Engineer: The target is a carrier domain-containing protein from Eubacteriales: MEERIKNVILSVNDTIDLDDPDLNIAEDLDSMDIIALIAELEDEFDIEITMEEKNEENFENVDTLAQMIERLA

The starting binder is a nanobody, numbered sequentially along its chain: QVQLVETGGGLVQAGGSLRLSCATSGFTIRNADMGWYRQAPGKERELVASIESRGRTNYADSVKGRFTISRDNAKNTISLEMNSLKPDDTAVYYCNIVLLLSRTNDNWGQGTQVTVSS

A model of the two together, with the target as the first chain:
């Protein structure tokens, strides 16, 4: 799961340093990238991400995205 | 380039109605949650209505039952029907993307003035 999430993030914005310990997806991507990321995650994992899920906690890093996706799957 | 153009505002008597329209370009709203915000002088911009990409709506308590948000993905537009308007609804109204993130969207239109007189 983690590798698939990383590949989706890089497909949206390939300038993101996924190895940065200070990575914060919600801060490092602009709003258009976040919208694209959400659409690509929904397609990749066959899930529906509702408005309440589109928050800073869930979009902090790859681990928090994975926890959200597992809950929605 | 993302652009948002709000229209339909004006001066209306209390109890009246207005319909706002938001034309978007530079992206498709199909995948975005969209909303109407308002800002009165000296106050922070507040979200008053939202509509998810799949059509689910939410309203601030102050406007619930009086305002109706809608979207038209084919026209790349959203609308706000405002009924039973009150002087407290006086503000500049803006449309934008809705994300529950601390970093707000930096692309705002000029807004449309709604003035409700008693």
């Amino acid at each position: 799961m983690e590798e698939r999430i990383k590949n989706v993030i890089l497909s949206v914005n390939d300038t993101i340093d996924l190895d940065d310990p200070d990575l914060n997806i919600a801060e490092d991507l602009d709003s258009m990238d976040i919208i694209a990321l959400i659409a690509e995650l929904e397609d990749e994992f066959d899930i529906e991400i509702t408005m309440e899920e589109k928050n800073e906690e869930n979009f902090e890093n790859v681990d928090t995205l994975a926890q959200m996706i597992e809950r929605l799957a | 380039q993302v652009q948002l153009v709000e229209t339909g505002g004006g001066l209306v008597q209390a109890g009246g109605s207005l319909r706002l329209s938001c034309a978007t370009s530079g992206f498709t709203i199909r995948n975005a949650d969209m909303g109407w915000y308002r800002q009165a002088p000296g106050k922070e911009r507040e979200l008053v209505a939202s509509i998810e990409s799949r059509g689910r709506t939410n309203y601030a308590d102050s406007v619930k039952g009086r305002f109706t948000i809608s979207r038209d993905n084919a026209k790349n537009t959203i609308s706000l029907e405002m009924n039973s308007l009150k002087p407290d609804d006086t503000a500049v109204y803006y449309c934008n993307i809705v994300l529950l993130l601390s970093r707000t969207n930096d692309n705002w239109g000029q807004g449309t003035q709604v003035t409700v007189s008693s």

How does it sit?

Analyst: All structures and binding effects here are computed, not measured. The binder's CDR3 lies against target A26, S31, I34 and the loop around N55. In CDR1, D33 forms a salt bridge with target K54, while in CDR2, R54 pairs with target E42 and E48.

Engineer: Is the D33->S variant worse at binding than the starting design?

Analyst: Yes, far worse in the prediction, so the start remains the parent sequence. Aspartate touches target M51 and pairs with K54. With serine no reliable pose emerges, plausibly because that charge pairing is gone.

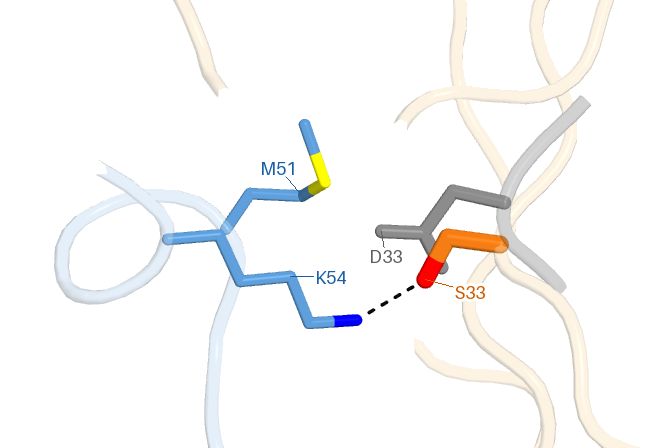
D33->S by target M51 and K54, with the old side chain gray, the new one orange and target residues blue. These views use one predicted model apiece and draw its polar contacts as dashes; the text follows the consensus of the predictions, so the two can differ.

Engineer: Does L101->M in CDR3 push affinity up or down?

Analyst: Up, as modelled, and it is kept. Leucine contacts target A26, I34, N55 and E56. Methionine trades E56 for K54 and F59, so its longer, flexible chain may fit this partly hydrophobic site better.

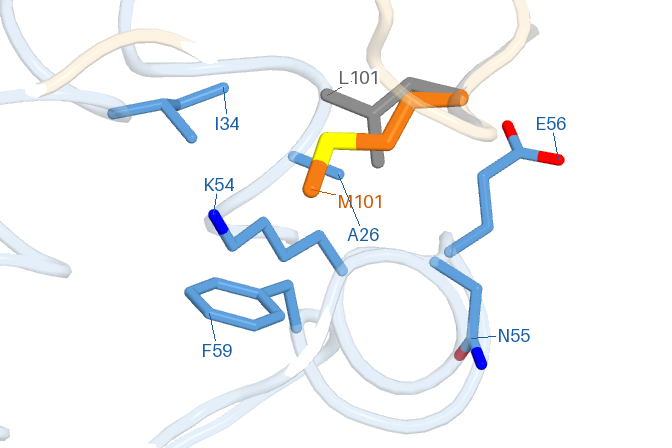
L101->M among target A26, I34, K54, N55, E56 and F59.

Engineer: Will L100->S, S102->G and R103->K, all in CDR3, let the binder engage more strongly?

Analyst: Yes, more strongly by prediction, and all three join the parent sequence. S100 touches target K54 but loses leucine's backbone hydrogen bond to it, and G102 gives up a hydrogen bond to target E56. K103 bonds to the backbone of target A26 and L29, where arginine bonded only to L29. No single mutation can take the credit.

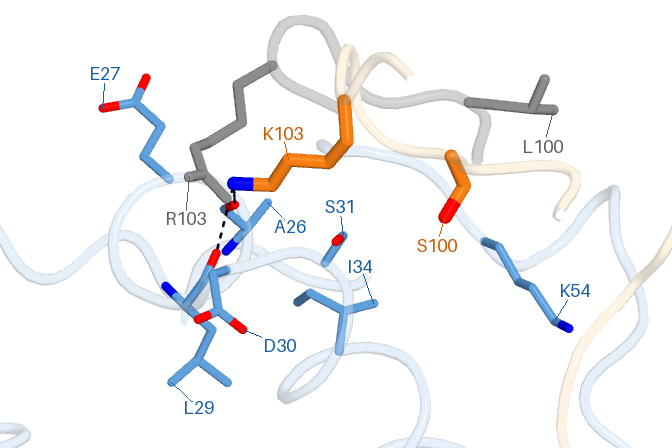
R103->K and L100->S near target A26, L29, S31 and K54.

Engineer: Is S100->D worse than that new parent sequence?

Analyst: Yes, it is predicted to be worse. Serine rests against target K54, whereas aspartate only grazes K54, N55 and E56, forming no salt bridge. Its charge may be unwelcome near the acidic E56.

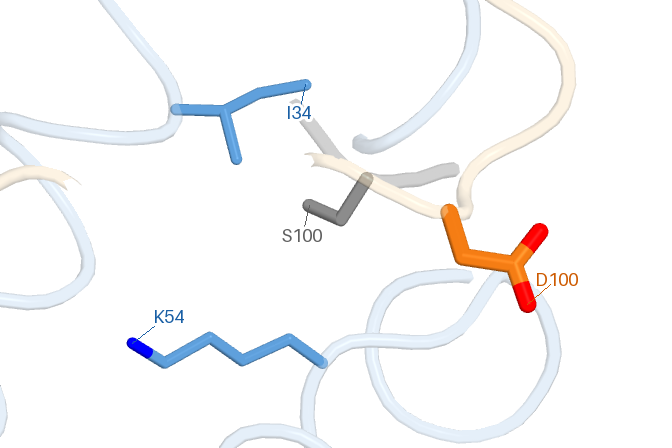
S100->D with target I34 and K54.

Engineer: Which way does R54->N move affinity?

Analyst: Down, the prediction says. Arginine forms a salt bridge with target E42 and a hydrogen bond to the I47 backbone. Asparagine bonds to target E48 instead, and is probably too short and neutral for this acidic patch.

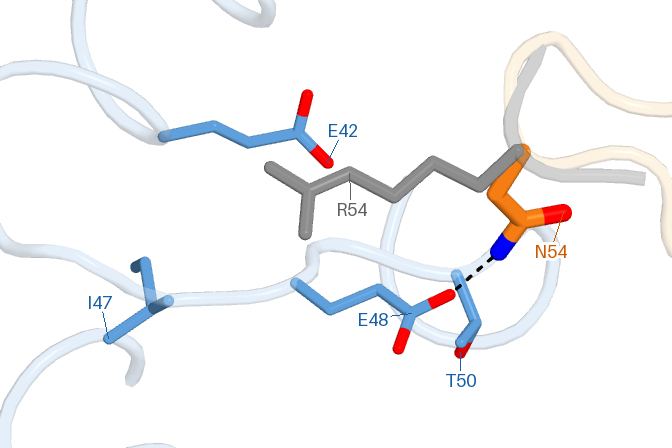
R54->N near target E42, I47, E48 and T50.

Engineer: Does I29->F in CDR1 strengthen binding?

Analyst: Yes, computed binding improves, and F29 is carried forward. Neither side chain holds a lasting contact with the target, so contacts don't explain the gain. An effect on loop shape is only a guess.

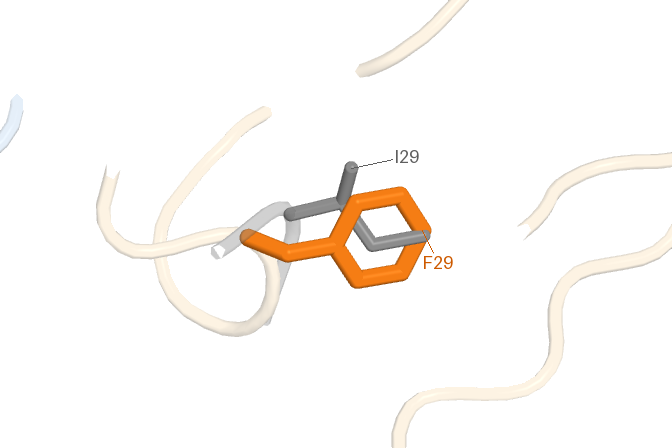
I29->F, with no target residue close enough to draw.

Engineer: Is K103->V worse than the parent sequence with F29?

Analyst: Yes, far worse as modelled, with no dependable placement on the target. Lysine touches target S31 and donates hydrogen bonds to the backbone of A26 and L29. Valine's side chain cannot donate any, which likely matters.

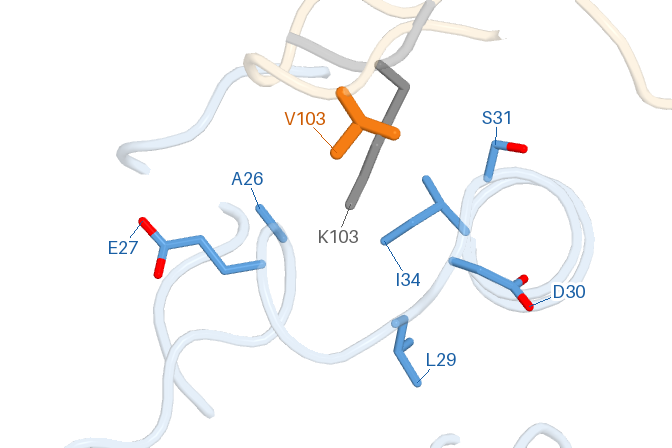
K103->V by target A26, L29, D30 and S31.

Engineer: Do R54->Y, M101->L and K103->R together raise or lower affinity?

Analyst: They lower predicted affinity sharply. Tyrosine replaces the salt bridge to target E42 with a hydrogen bond. L101 meets the same target residues as methionine, and R103 keeps the backbone bonds while adding a bond to target S31. The lost charge pair is a suspect, but this round cannot apportion blame.

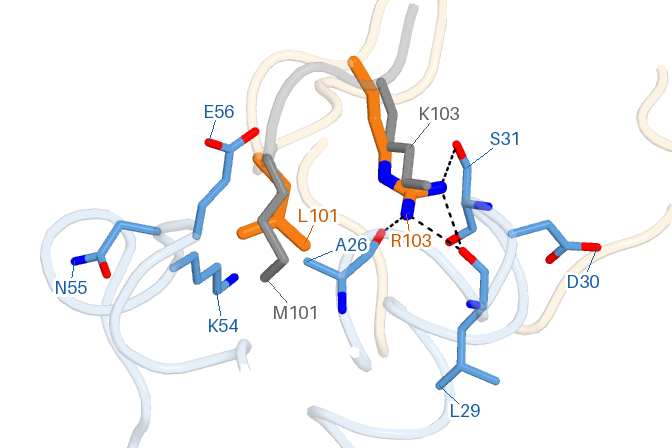
M101->L and K103->R near target A26, L29, S31 and N55.

Engineer: Will S50->R and R54->S in CDR2, with S100->A, tighten the grip?

Analyst: No, the expected grip is weaker. R50 leans on target M51, which serine only brushed, but binder V98 loses its contact there. A100 still meets target K54. S54 bonds to target E48 and abandons E42 and I47, a possible cause that isn't isolated here.

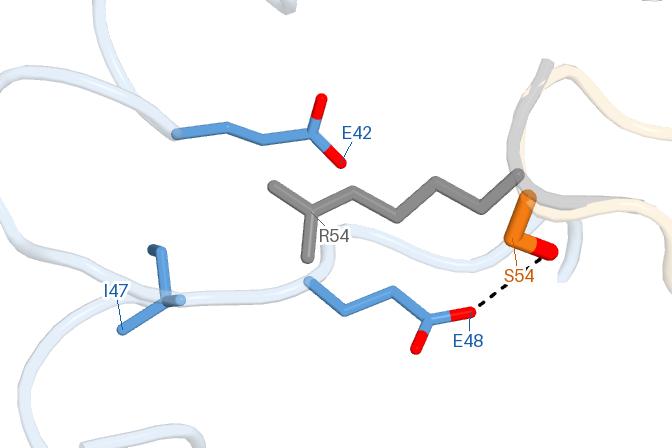
R54->S beside target E42, I47 and E48.

Engineer: Is L99->Y in CDR3 a step down from the parent sequence?

Analyst: Yes, binding is predicted to weaken. Leucine touches target S31, and tyrosine extends to M32 and I35 too. The added contact doesn't pay, perhaps because the ring fits awkwardly against this helix.

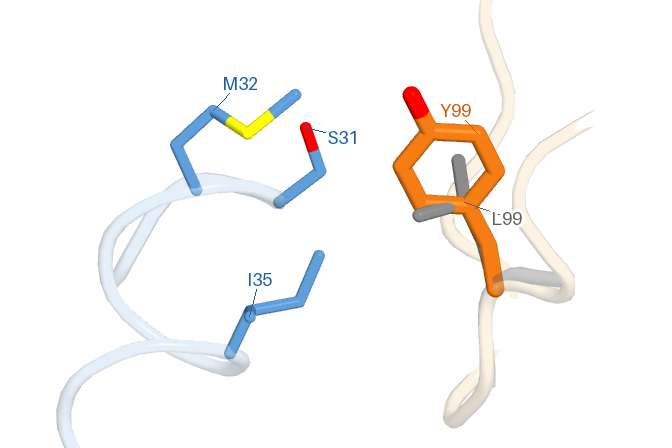
L99->Y against target S31, M32 and I35.

Engineer: What's your view of N31->L in CDR1, up or down?

Analyst: Down, in the model. Both side chains rest on target A39, so the contacts offer no explanation. Extra hydrophobicity apparently brings no benefit here.

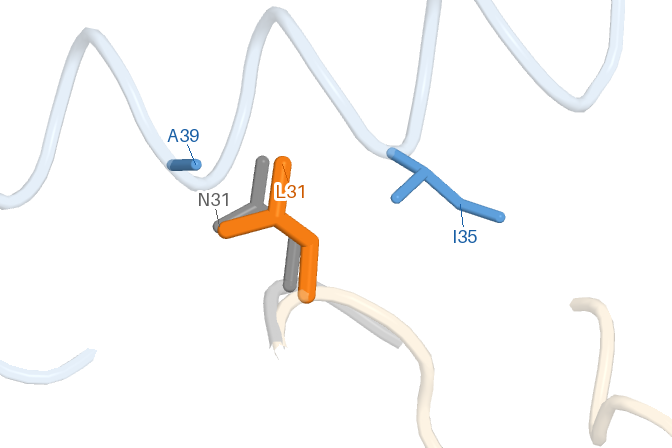
N31->L near target I35 and A39.

Engineer: Will E52->R in CDR2 make the binder hold more firmly?

Analyst: No, far less firmly by prediction, and the pose becomes uncertain. The binder's glutamate lies against target T50 and M51, near the like-charged E48, so reversing its charge looks attractive. But arginine may be too bulky, or repelled by target K54.

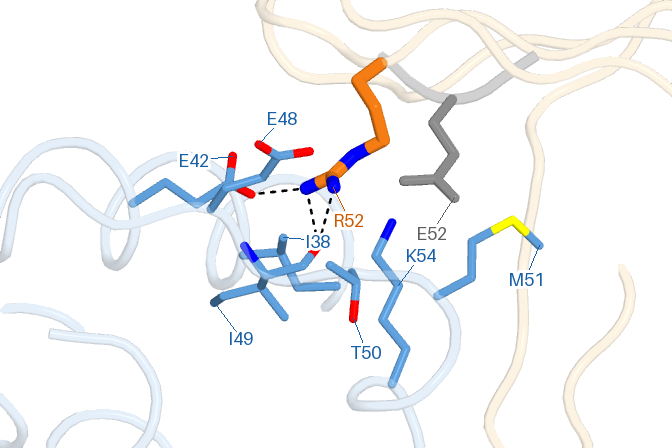
E52->R near target E48, T50, M51 and K54.

Engineer: Is the combination of A32->F in CDR1 with R56->L and N58->F in CDR2 worse than the parent sequence?

Analyst: Yes, predicted binding is far worse, with no trustworthy pose. In the parent sequence, A32 skims target I35, R56 contacts T50 and N58 skims M51. Added bulk or lost polarity could be responsible, but the effects can't be separated.

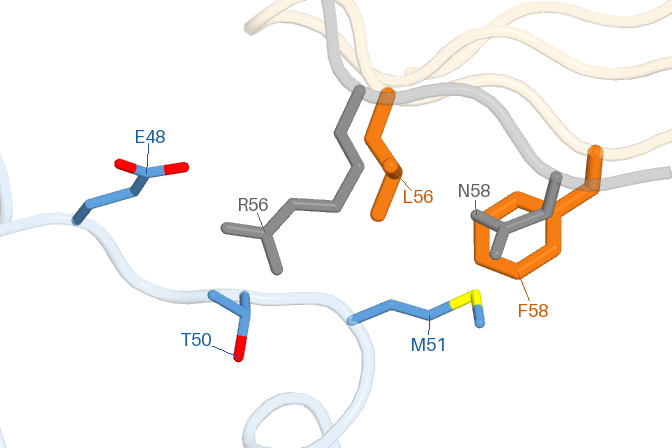
R56->L and N58->F near target E48, T50 and M51.

Engineer: And R54->Y alone, up or down?

Analyst: Down, as computed. Tyrosine touches target E42 and E48 and hydrogen-bonds to E42, but loses arginine's salt bridge and its bond to the I47 backbone. The drop is smaller than when M101->L and K103->R accompany it, suggesting that pair adds a cost.

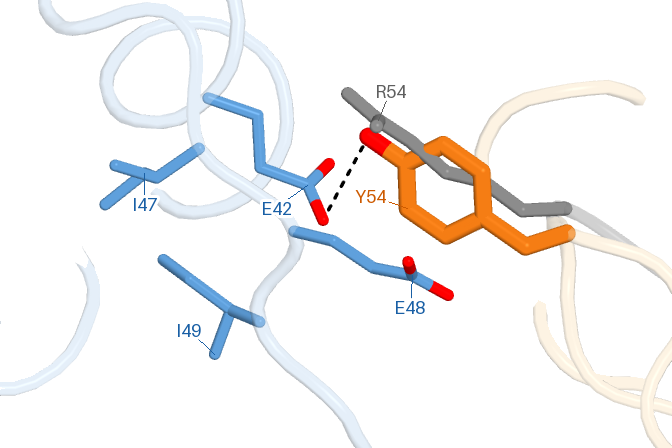
R54->Y by target E42, I47, E48 and I49.

Engineer: Can D33->Y engage the target more strongly?

Analyst: No, predicted binding falls steeply and no convincing pose is found. A ring might cover target M51, but it cannot replace the salt bridge to K54. Small serine and large tyrosine fare alike, which points to the missing charge.

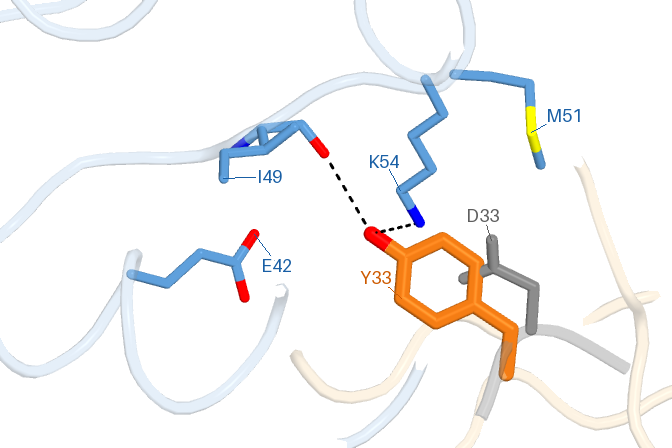
D33->Y near target E42, I49, M51 and K54.

Engineer: Does A32->I bind worse than the parent sequence?

Analyst: Yes, far worse in the prediction. Isoleucine makes real contact with target I35, which alanine only skims. That hardly explains a loss, though a branched side chain might disturb CDR1 or crowd the interface.

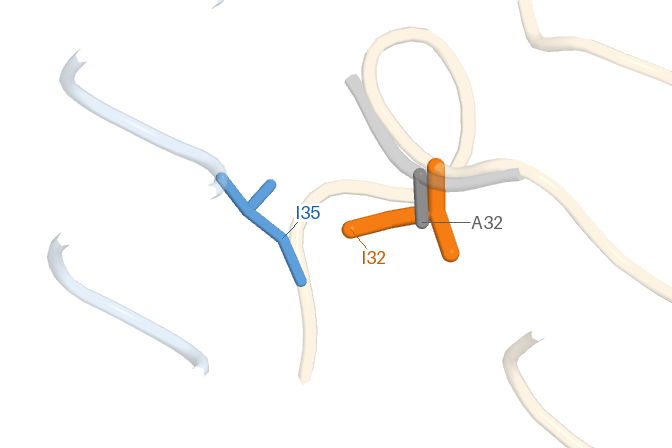
A32->I beside target I35.

Engineer: Where does K103->I send affinity?

Analyst: Far down, as modelled, leaving the binder without a reliable placement. Like valine, isoleucine has no amine to offer the backbone of target A26 and L29, so this spot seems to need a long hydrogen-bond donor.

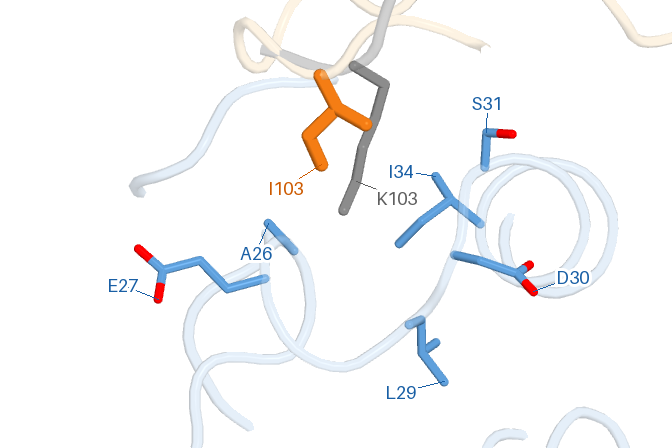
K103->I by target A26, L29, D30 and S31.

Engineer: Will M101->I give stronger engagement?

Analyst: No, weaker by prediction. Isoleucine meets the same target residues as methionine, yet binder K103 loses its bonds to the target backbone and S100 leaves target K54. Branching may shift CDR3 out of position.

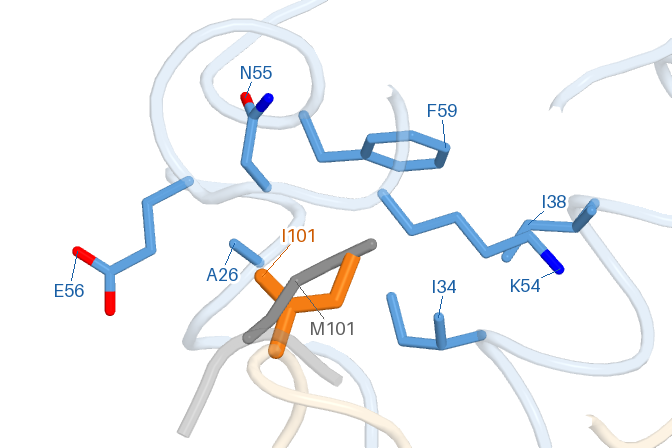
M101->I among target A26, I34, K54, N55, E56 and F59.

Engineer: Which design is best overall?

Analyst: The one carrying I29->F, L100->S, L101->M, S102->G and R103->K, predicted to bind far better than the start, with a confidently modelled interface: QVQLVETGGGLVQAGGSLRLSCATSGFTFRNADMGWYRQAPGKERELVASIESRGRTNYADSVKGRFTISRDNAKNTISLEMNSLKPDDTAVYYCNIVLSMGKTNDNWGQGTQVTVSS

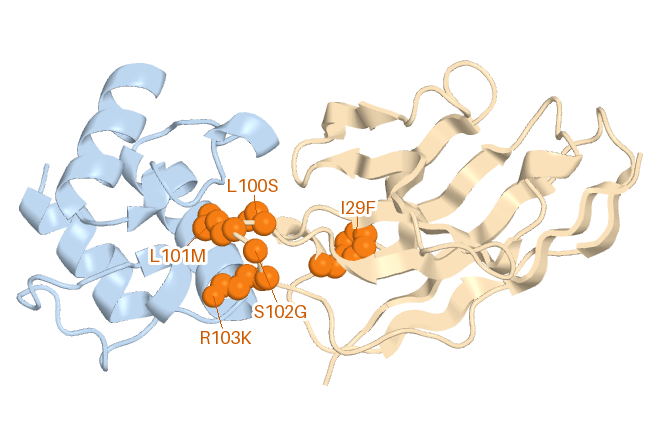
The final complex, with the target pale blue, the binder pale orange and side chains that differ from the start as orange spheres.

Engineer: So what does this target want from a binder?

Analyst: The predictions favor charged anchors around a flexible hydrophobic contact. On the binder, that means aspartate at 33 for target K54, arginine at 54 for target E42 and the I47 backbone, and lysine at 103 for the backbone of target A26 and L29. Methionine suits 101, against target I34 and F59, better than leucine or isoleucine. They also favor keeping the binder's E52, a small A32, a neutral S100 and, for unclear reasons, F29.

They argue against replacing those anchors with uncharged side chains, reversing the charge at binder position 52, or adding hydrophobic bulk at 31, 32 or 99. Touching more of this target does not by itself improve predicted binding.